Scientist: The target is a BetR domain protein from Occultella, possibly just one domain of it: MDEDSEARAVDATVTATVRGLAHSRRVTSASLAQLCGIGTSQMTARLNGRASWKLREVVLLARYFQVSLDDLVSGNVSLAPRPKR

The starting binder is a nanobody, numbered sequentially rather than by an antibody scheme: QVQLQESGGGVVGPGGSLRLACAFSGRTSSIPIIAWFRQTPGEERDFVAAINWRIGVASYGDFVEGRFTITRDNAKNTVNLQMNFLKPEDTADYYCAAIDGSRGGSRFGYWGQGTQVTVSS

How does it sit?

Colleague: The structures and binding effects here all come from computer models, not measurements. The nanobody lies along the target's first helix. Its framework residues Phe37 and Phe47 cover the stretch from target Ser5 to Ala12, while its Asp46 forms a salt bridge with target Arg8. CDR2 meets the helix farther along, CDR1 rests against the target's Gly75–Asn76 loop, and CDR3 reaches target Val10, Asp70 and Val73.

Scientist: What does Ile55Arg + Ser59Ala do in CDR2?

Colleague: It is predicted to bind worse. Binder Ile55 originally packs against target Leu79, and Ser59 against Ala12 and Thr15. Arginine may suit that leucine poorly, but the variant has no reliable pose, and the substitutions cannot be separated.

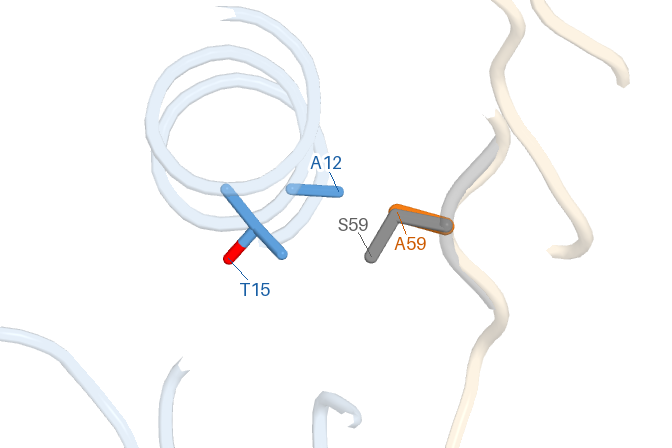
Ser59Ala near target Ala12 and Thr15, with the variant laid onto the earlier pose, the old side chain gray, the new orange and the target's residues blue. Throughout, dashed lines are the polar contacts of just the one model drawn; the text counts only contacts that most of the models share.

Scientist: And Asn52Gln + Ile55Leu?

Colleague: The modelled interface deteriorates. Binder Asn52 only grazes target Thr17 and Gly75. Glutamine lengthens it, while leucine shifts the branching of the side chain beside target Leu79. Either could upset the fit, but the variant's placement is too uncertain to tell.

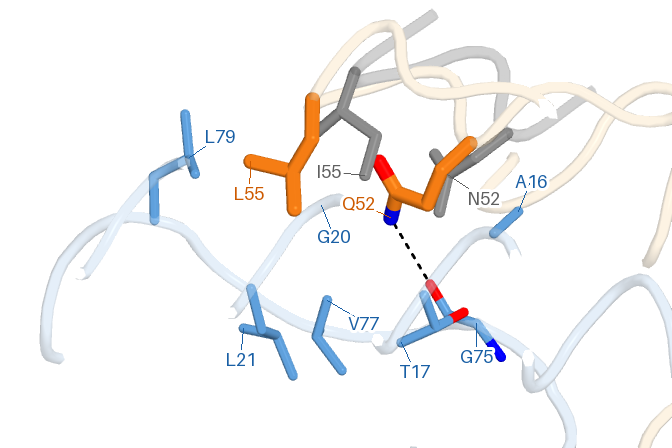
Asn52Gln + Ile55Leu, with target Thr17, Gly75 and Leu79.

Scientist: What about Ser106Asp in CDR3?

Colleague: Predicted affinity is lower. The serine sits against target Val10 and Val73. No dependable pose emerges, though burying a charge against valines would plausibly be costly.

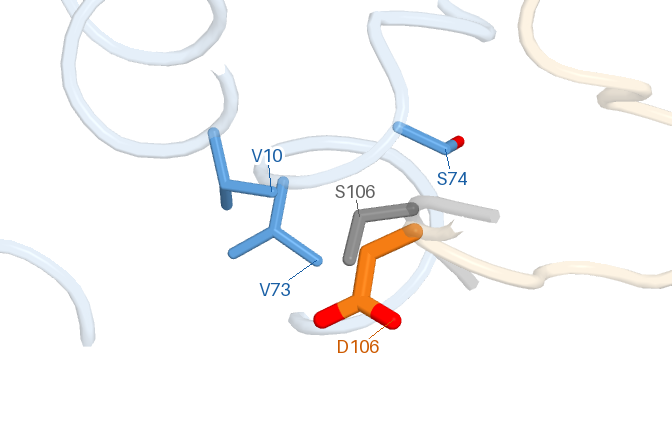
Ser106Asp beside target Val10, Val73 and Ser74.

Scientist: Next door, Gly104Arg + Gly105Val?

Colleague: That is predicted to weaken binding. Binder Gly104 brushes target Asp70, and the backbone of Gly105 hydrogen-bonds to it. The loop may need glycine's flexibility or small size, although the variant's geometry is unresolved.

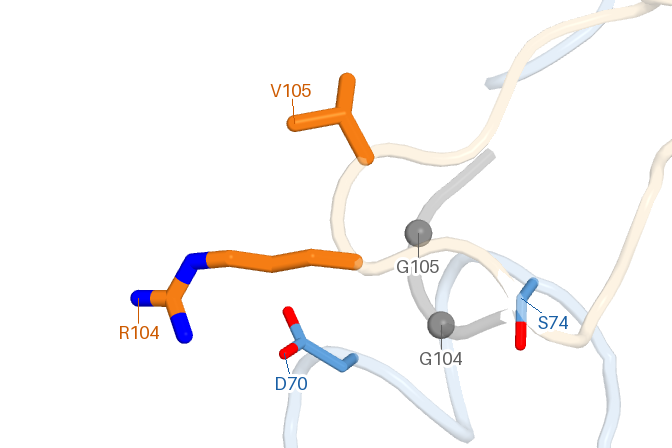
Gly104Arg + Gly105Val near target Asp70 and Ser74.

Scientist: How does Ile55Val fare alone?

Colleague: It is predicted to bind worse, again without a trustworthy pose. Valine is a carbon shorter and may reach target Leu79 less well. Since the arginine and leucine variants also lose ground, I infer that isoleucine's particular shape matters.

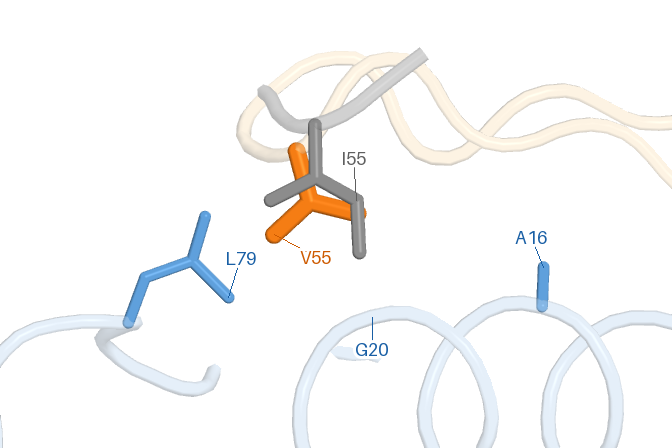
Ile55Val, with target Ala16, Gly20 and Leu79.

Scientist: And Val57Phe, also in CDR2?

Colleague: The modelled interface improves, making this the baseline. Valine touches target Ala16, whereas phenylalanine reaches Arg19, Gly20 and His23. Glycine's lack of a side chain probably leaves room for the ring to lie against the helix. Binder Asn52 also gains a hydrogen bond to target Thr17, and the backbone of binder Ala58 gains one to Arg19, although some framework packing near the target's N-terminus is lost.

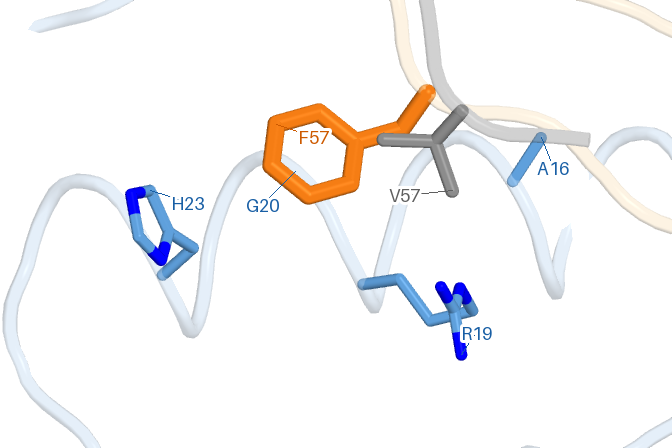
Val57Phe, with target Ala16, Arg19, Gly20 and His23.

Scientist: On that baseline, what does Pro32Gly + Arg54Tyr do?

Colleague: Predicted affinity is far lower. In the baseline, Pro32 of CDR1 packs against target Gly75 and Asn76, and Arg54 of CDR2 hydrogen-bonds to Asn76. The pair may disturb both contacts with that loop, but the variant cannot be placed reliably.

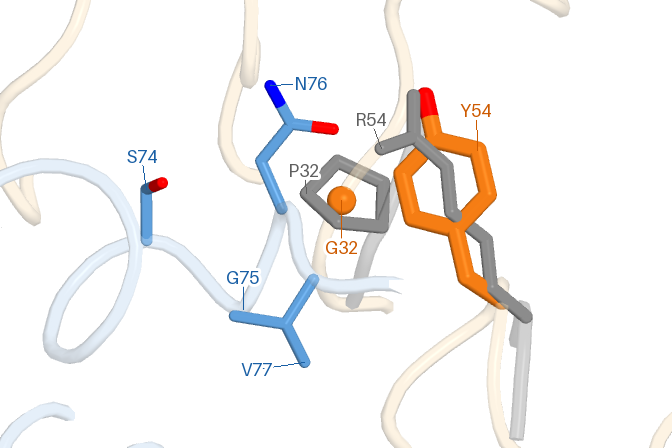
Pro32Gly + Arg54Tyr near the target's Ser74 to Val77 stretch.

Scientist: What about Ser59Ala by itself?

Colleague: It is predicted to bind far better and is carried forward. Serine contacts target Ala12, Thr15 and Ala16; alanine keeps Ala12 and Thr15, while the framework gains packing at target Asp2 and Ser5. Removing a hydroxyl from a largely nonpolar patch probably helps. This casts suspicion on Ile55Arg in the first trial, though that trial lacked Phe57.

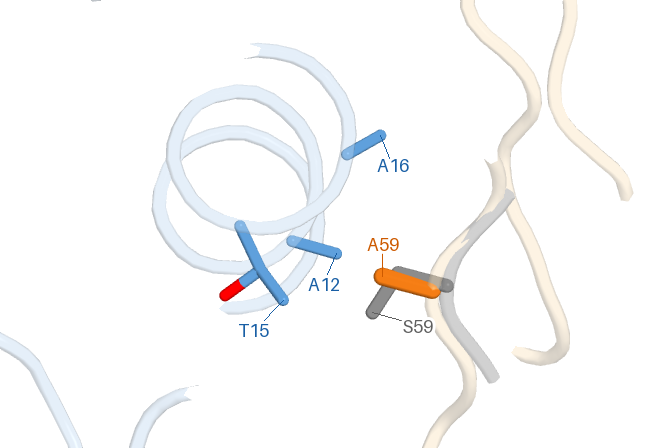
Ser59Ala against target Ala12, Thr15 and Ala16.

Scientist: And Pro32Val + Ile33Phe in CDR1?

Colleague: The modelled interface deteriorates. Valine keeps target Asn76 but loses Gly75. Phenylalanine adds target Ala16 and Ser74 to isoleucine's contacts with Thr13 and Gly75. However, binder Phe47, Ile55 and Ile99 lose packing against target Ser5, Thr17 and Ser74, respectively. The ring may crowd its neighbours, though valine could also be responsible.

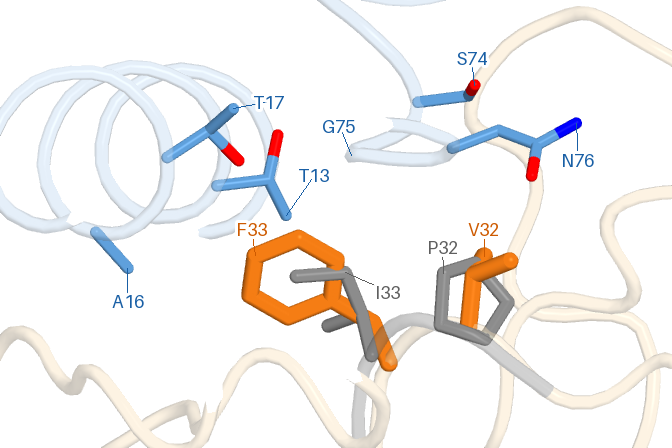
Pro32Val + Ile33Phe, with target Thr13, Ala16, Ser74, Gly75 and Asn76.

Scientist: How does Ile33Leu + Arg54Pro compare?

Colleague: It is predicted to bind far worse, with no credible pose. Leucine reshapes the side chain facing target Thr13 and Gly75. Proline cannot supply arginine's hydrogen bond to target Asn76, and it constrains the backbone. Both trials replacing Arg54 fare very poorly, but neither isolates it.

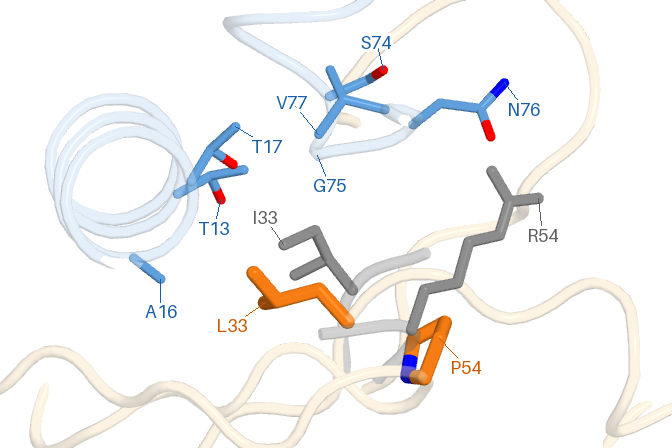
Ile33Leu + Arg54Pro near target Thr13, Gly75 and Asn76.

Scientist: What happens with Ile33Val + Gly101Arg?

Colleague: Predicted affinity is far higher, and both join the baseline. Valine keeps target Thr13 and gives up Gly75. In CDR3, glycine's backbone hydrogen bond to target Asn76 gives way to an arginine that packs against Asn76, hydrogen-bonds to Ser74 and forms salt bridges with Asp70 and Asp71. Positive charge suits that acidic patch, but the gain belongs to the pair.

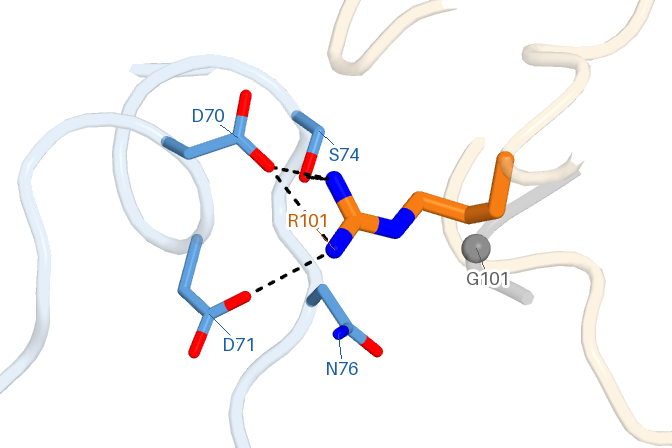
Gly101Arg, with target Asp70, Asp71, Ser74 and Asn76.

Scientist: And Phe57Glu?

Colleague: It is predicted to weaken binding. Glutamate forms a salt bridge with target Arg19 and still touches Ala16, but loses the ring's contacts with Gly20 and His23. An exposed charge pair, competing with water, apparently cannot replace that broad packing.

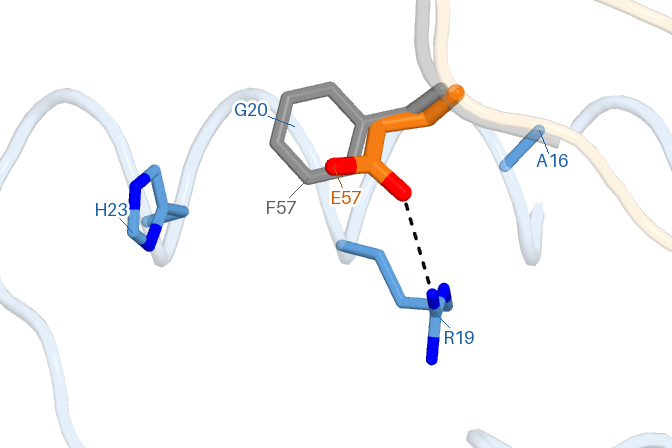
Phe57Glu beside target Ala16, Arg19, Gly20 and His23.

Scientist: What about Pro32Leu + Ser106Ala?

Colleague: The modelled interface improves, so both are kept. Leucine retains proline's contacts with target Ser74 and Asn76 but loses Gly75. Alanine touches Val10, Val73 and Ser74 just as serine does, and its methyl group may suit the valines better. Binder Arg101 loses its salt bridges, so those seem dispensable here. The contacts alone do not explain the gain.

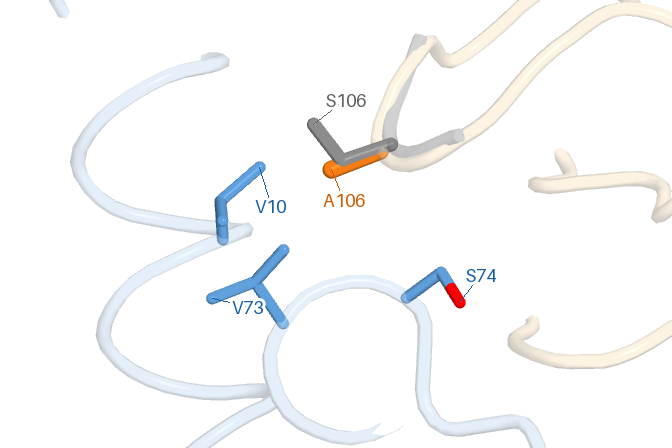
Ser106Ala against target Val10, Val73 and Ser74.

Scientist: Does Val33Ala change anything?

Colleague: Predicted affinity is about the same, and the baseline keeps valine. Packing against target Thr13 dwindles to a light touch on Thr13 and Ser74. Elsewhere, gains and losses may offset each other: binder Phe108, for example, trades target Glu6 for Val10. Position 33 seems to need little bulk.

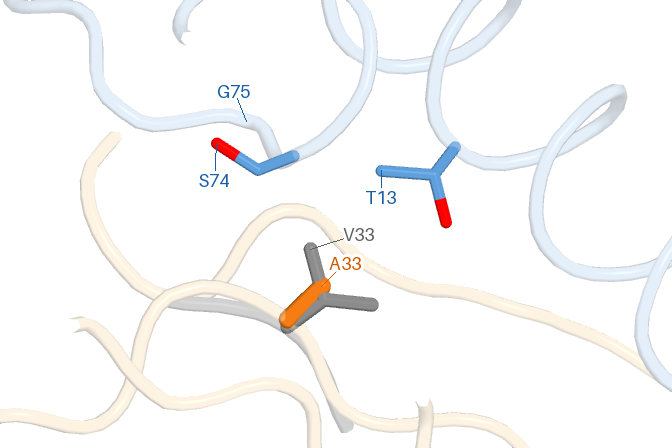
Val33Ala near target Thr13, Ser74 and Gly75.

Scientist: And Ala58Val in CDR2?

Colleague: The modelled interface is essentially no better or worse, so alanine stays. Either residue hydrogen-bonds to target Arg19 through its backbone, which may explain the tolerance. Binder Arg45 loses a salt bridge to target Asp2, and Ala59 a contact with Ala16, at no evident cost.

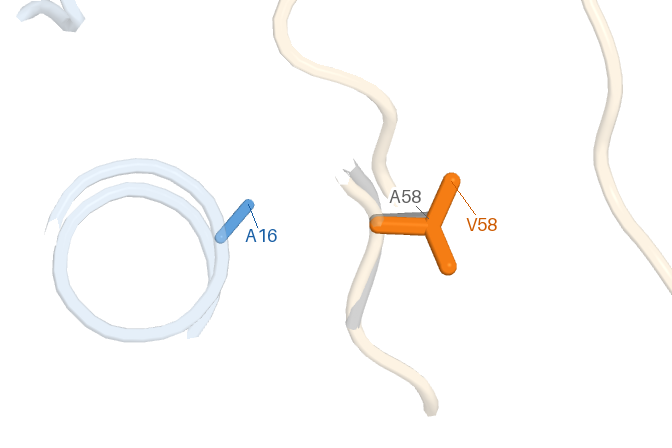
Ala58Val near target Ala16.

Scientist: How about Leu32Ile + Ala106Ser?

Colleague: It is predicted to bind worse, so the baseline stands. Isoleucine keeps target Asn76 but swaps Ser74 for Gly75. The restored serine only skims target Val10 and Val73 and loses Ser74. That fits a preference for alanine at 106, although position 32 changes alongside it again.

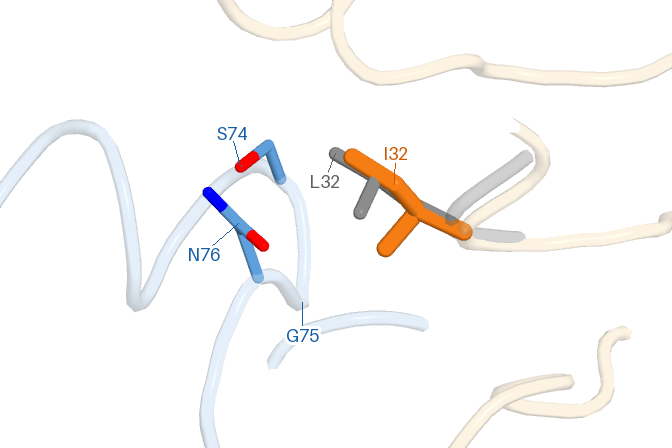
Leu32Ile, with target Ser74, Gly75 and Asn76.

Scientist: Which design comes out best overall?

Colleague: The one carrying Pro32Leu + Ile33Val + Val57Phe + Ser59Ala + Gly101Arg + Ser106Ala. It is predicted to bind far better than the start, and its interface is modelled with confidence.

Its sequence is: QVQLQESGGGVVGPGGSLRLACAFSGRTSSILVIAWFRQTPGEERDFVAAINWRIGFAAYGDFVEGRFTITRDNAKNTVNLQMNFLKPEDTADYYCAAIDRSRGGARFGYWGQGTQVTVSS

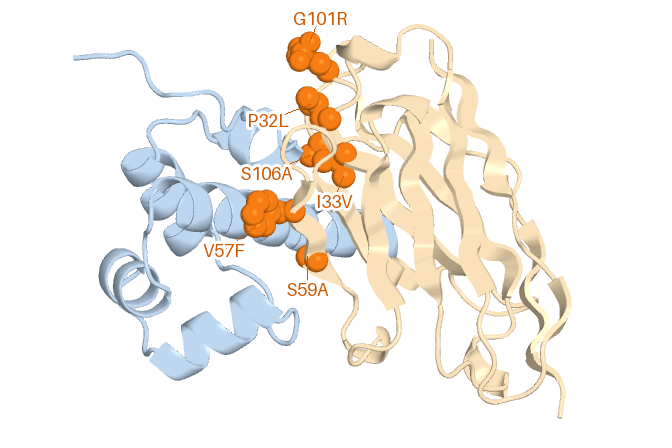
The whole final complex, with the target pale blue, the binder pale orange and side chains that differ from the start as orange spheres.

Scientist: So what does this target want from a binder?

Colleague: The predictions favor close, largely nonpolar packing along its first helix. The clearest evidence is for an aromatic ring at binder position 57, over target Arg19, Gly20 and His23, and alanine at 59, against Ala12 and Thr15. They also favor keeping Ile55 beside target Leu79. Framework Phe37, Arg45, Asp46 and Phe47, with CDR3's Phe108, hold the helix's near end, though none is varied.

Paired substitutions give less certain support to Leu32 and Arg54 beside target Asn76, Asn52 bonding to Thr17, a small residue at 33, and alanine at 106 against the target's valines. Arg101 arrives with a large predicted gain, but its salt bridges do not persist.

The predictions argue against acidic side chains at 57 or 106 and shortening Ile55, and more tentatively against bulk at 33 or replacing the glycines at 104 and 105.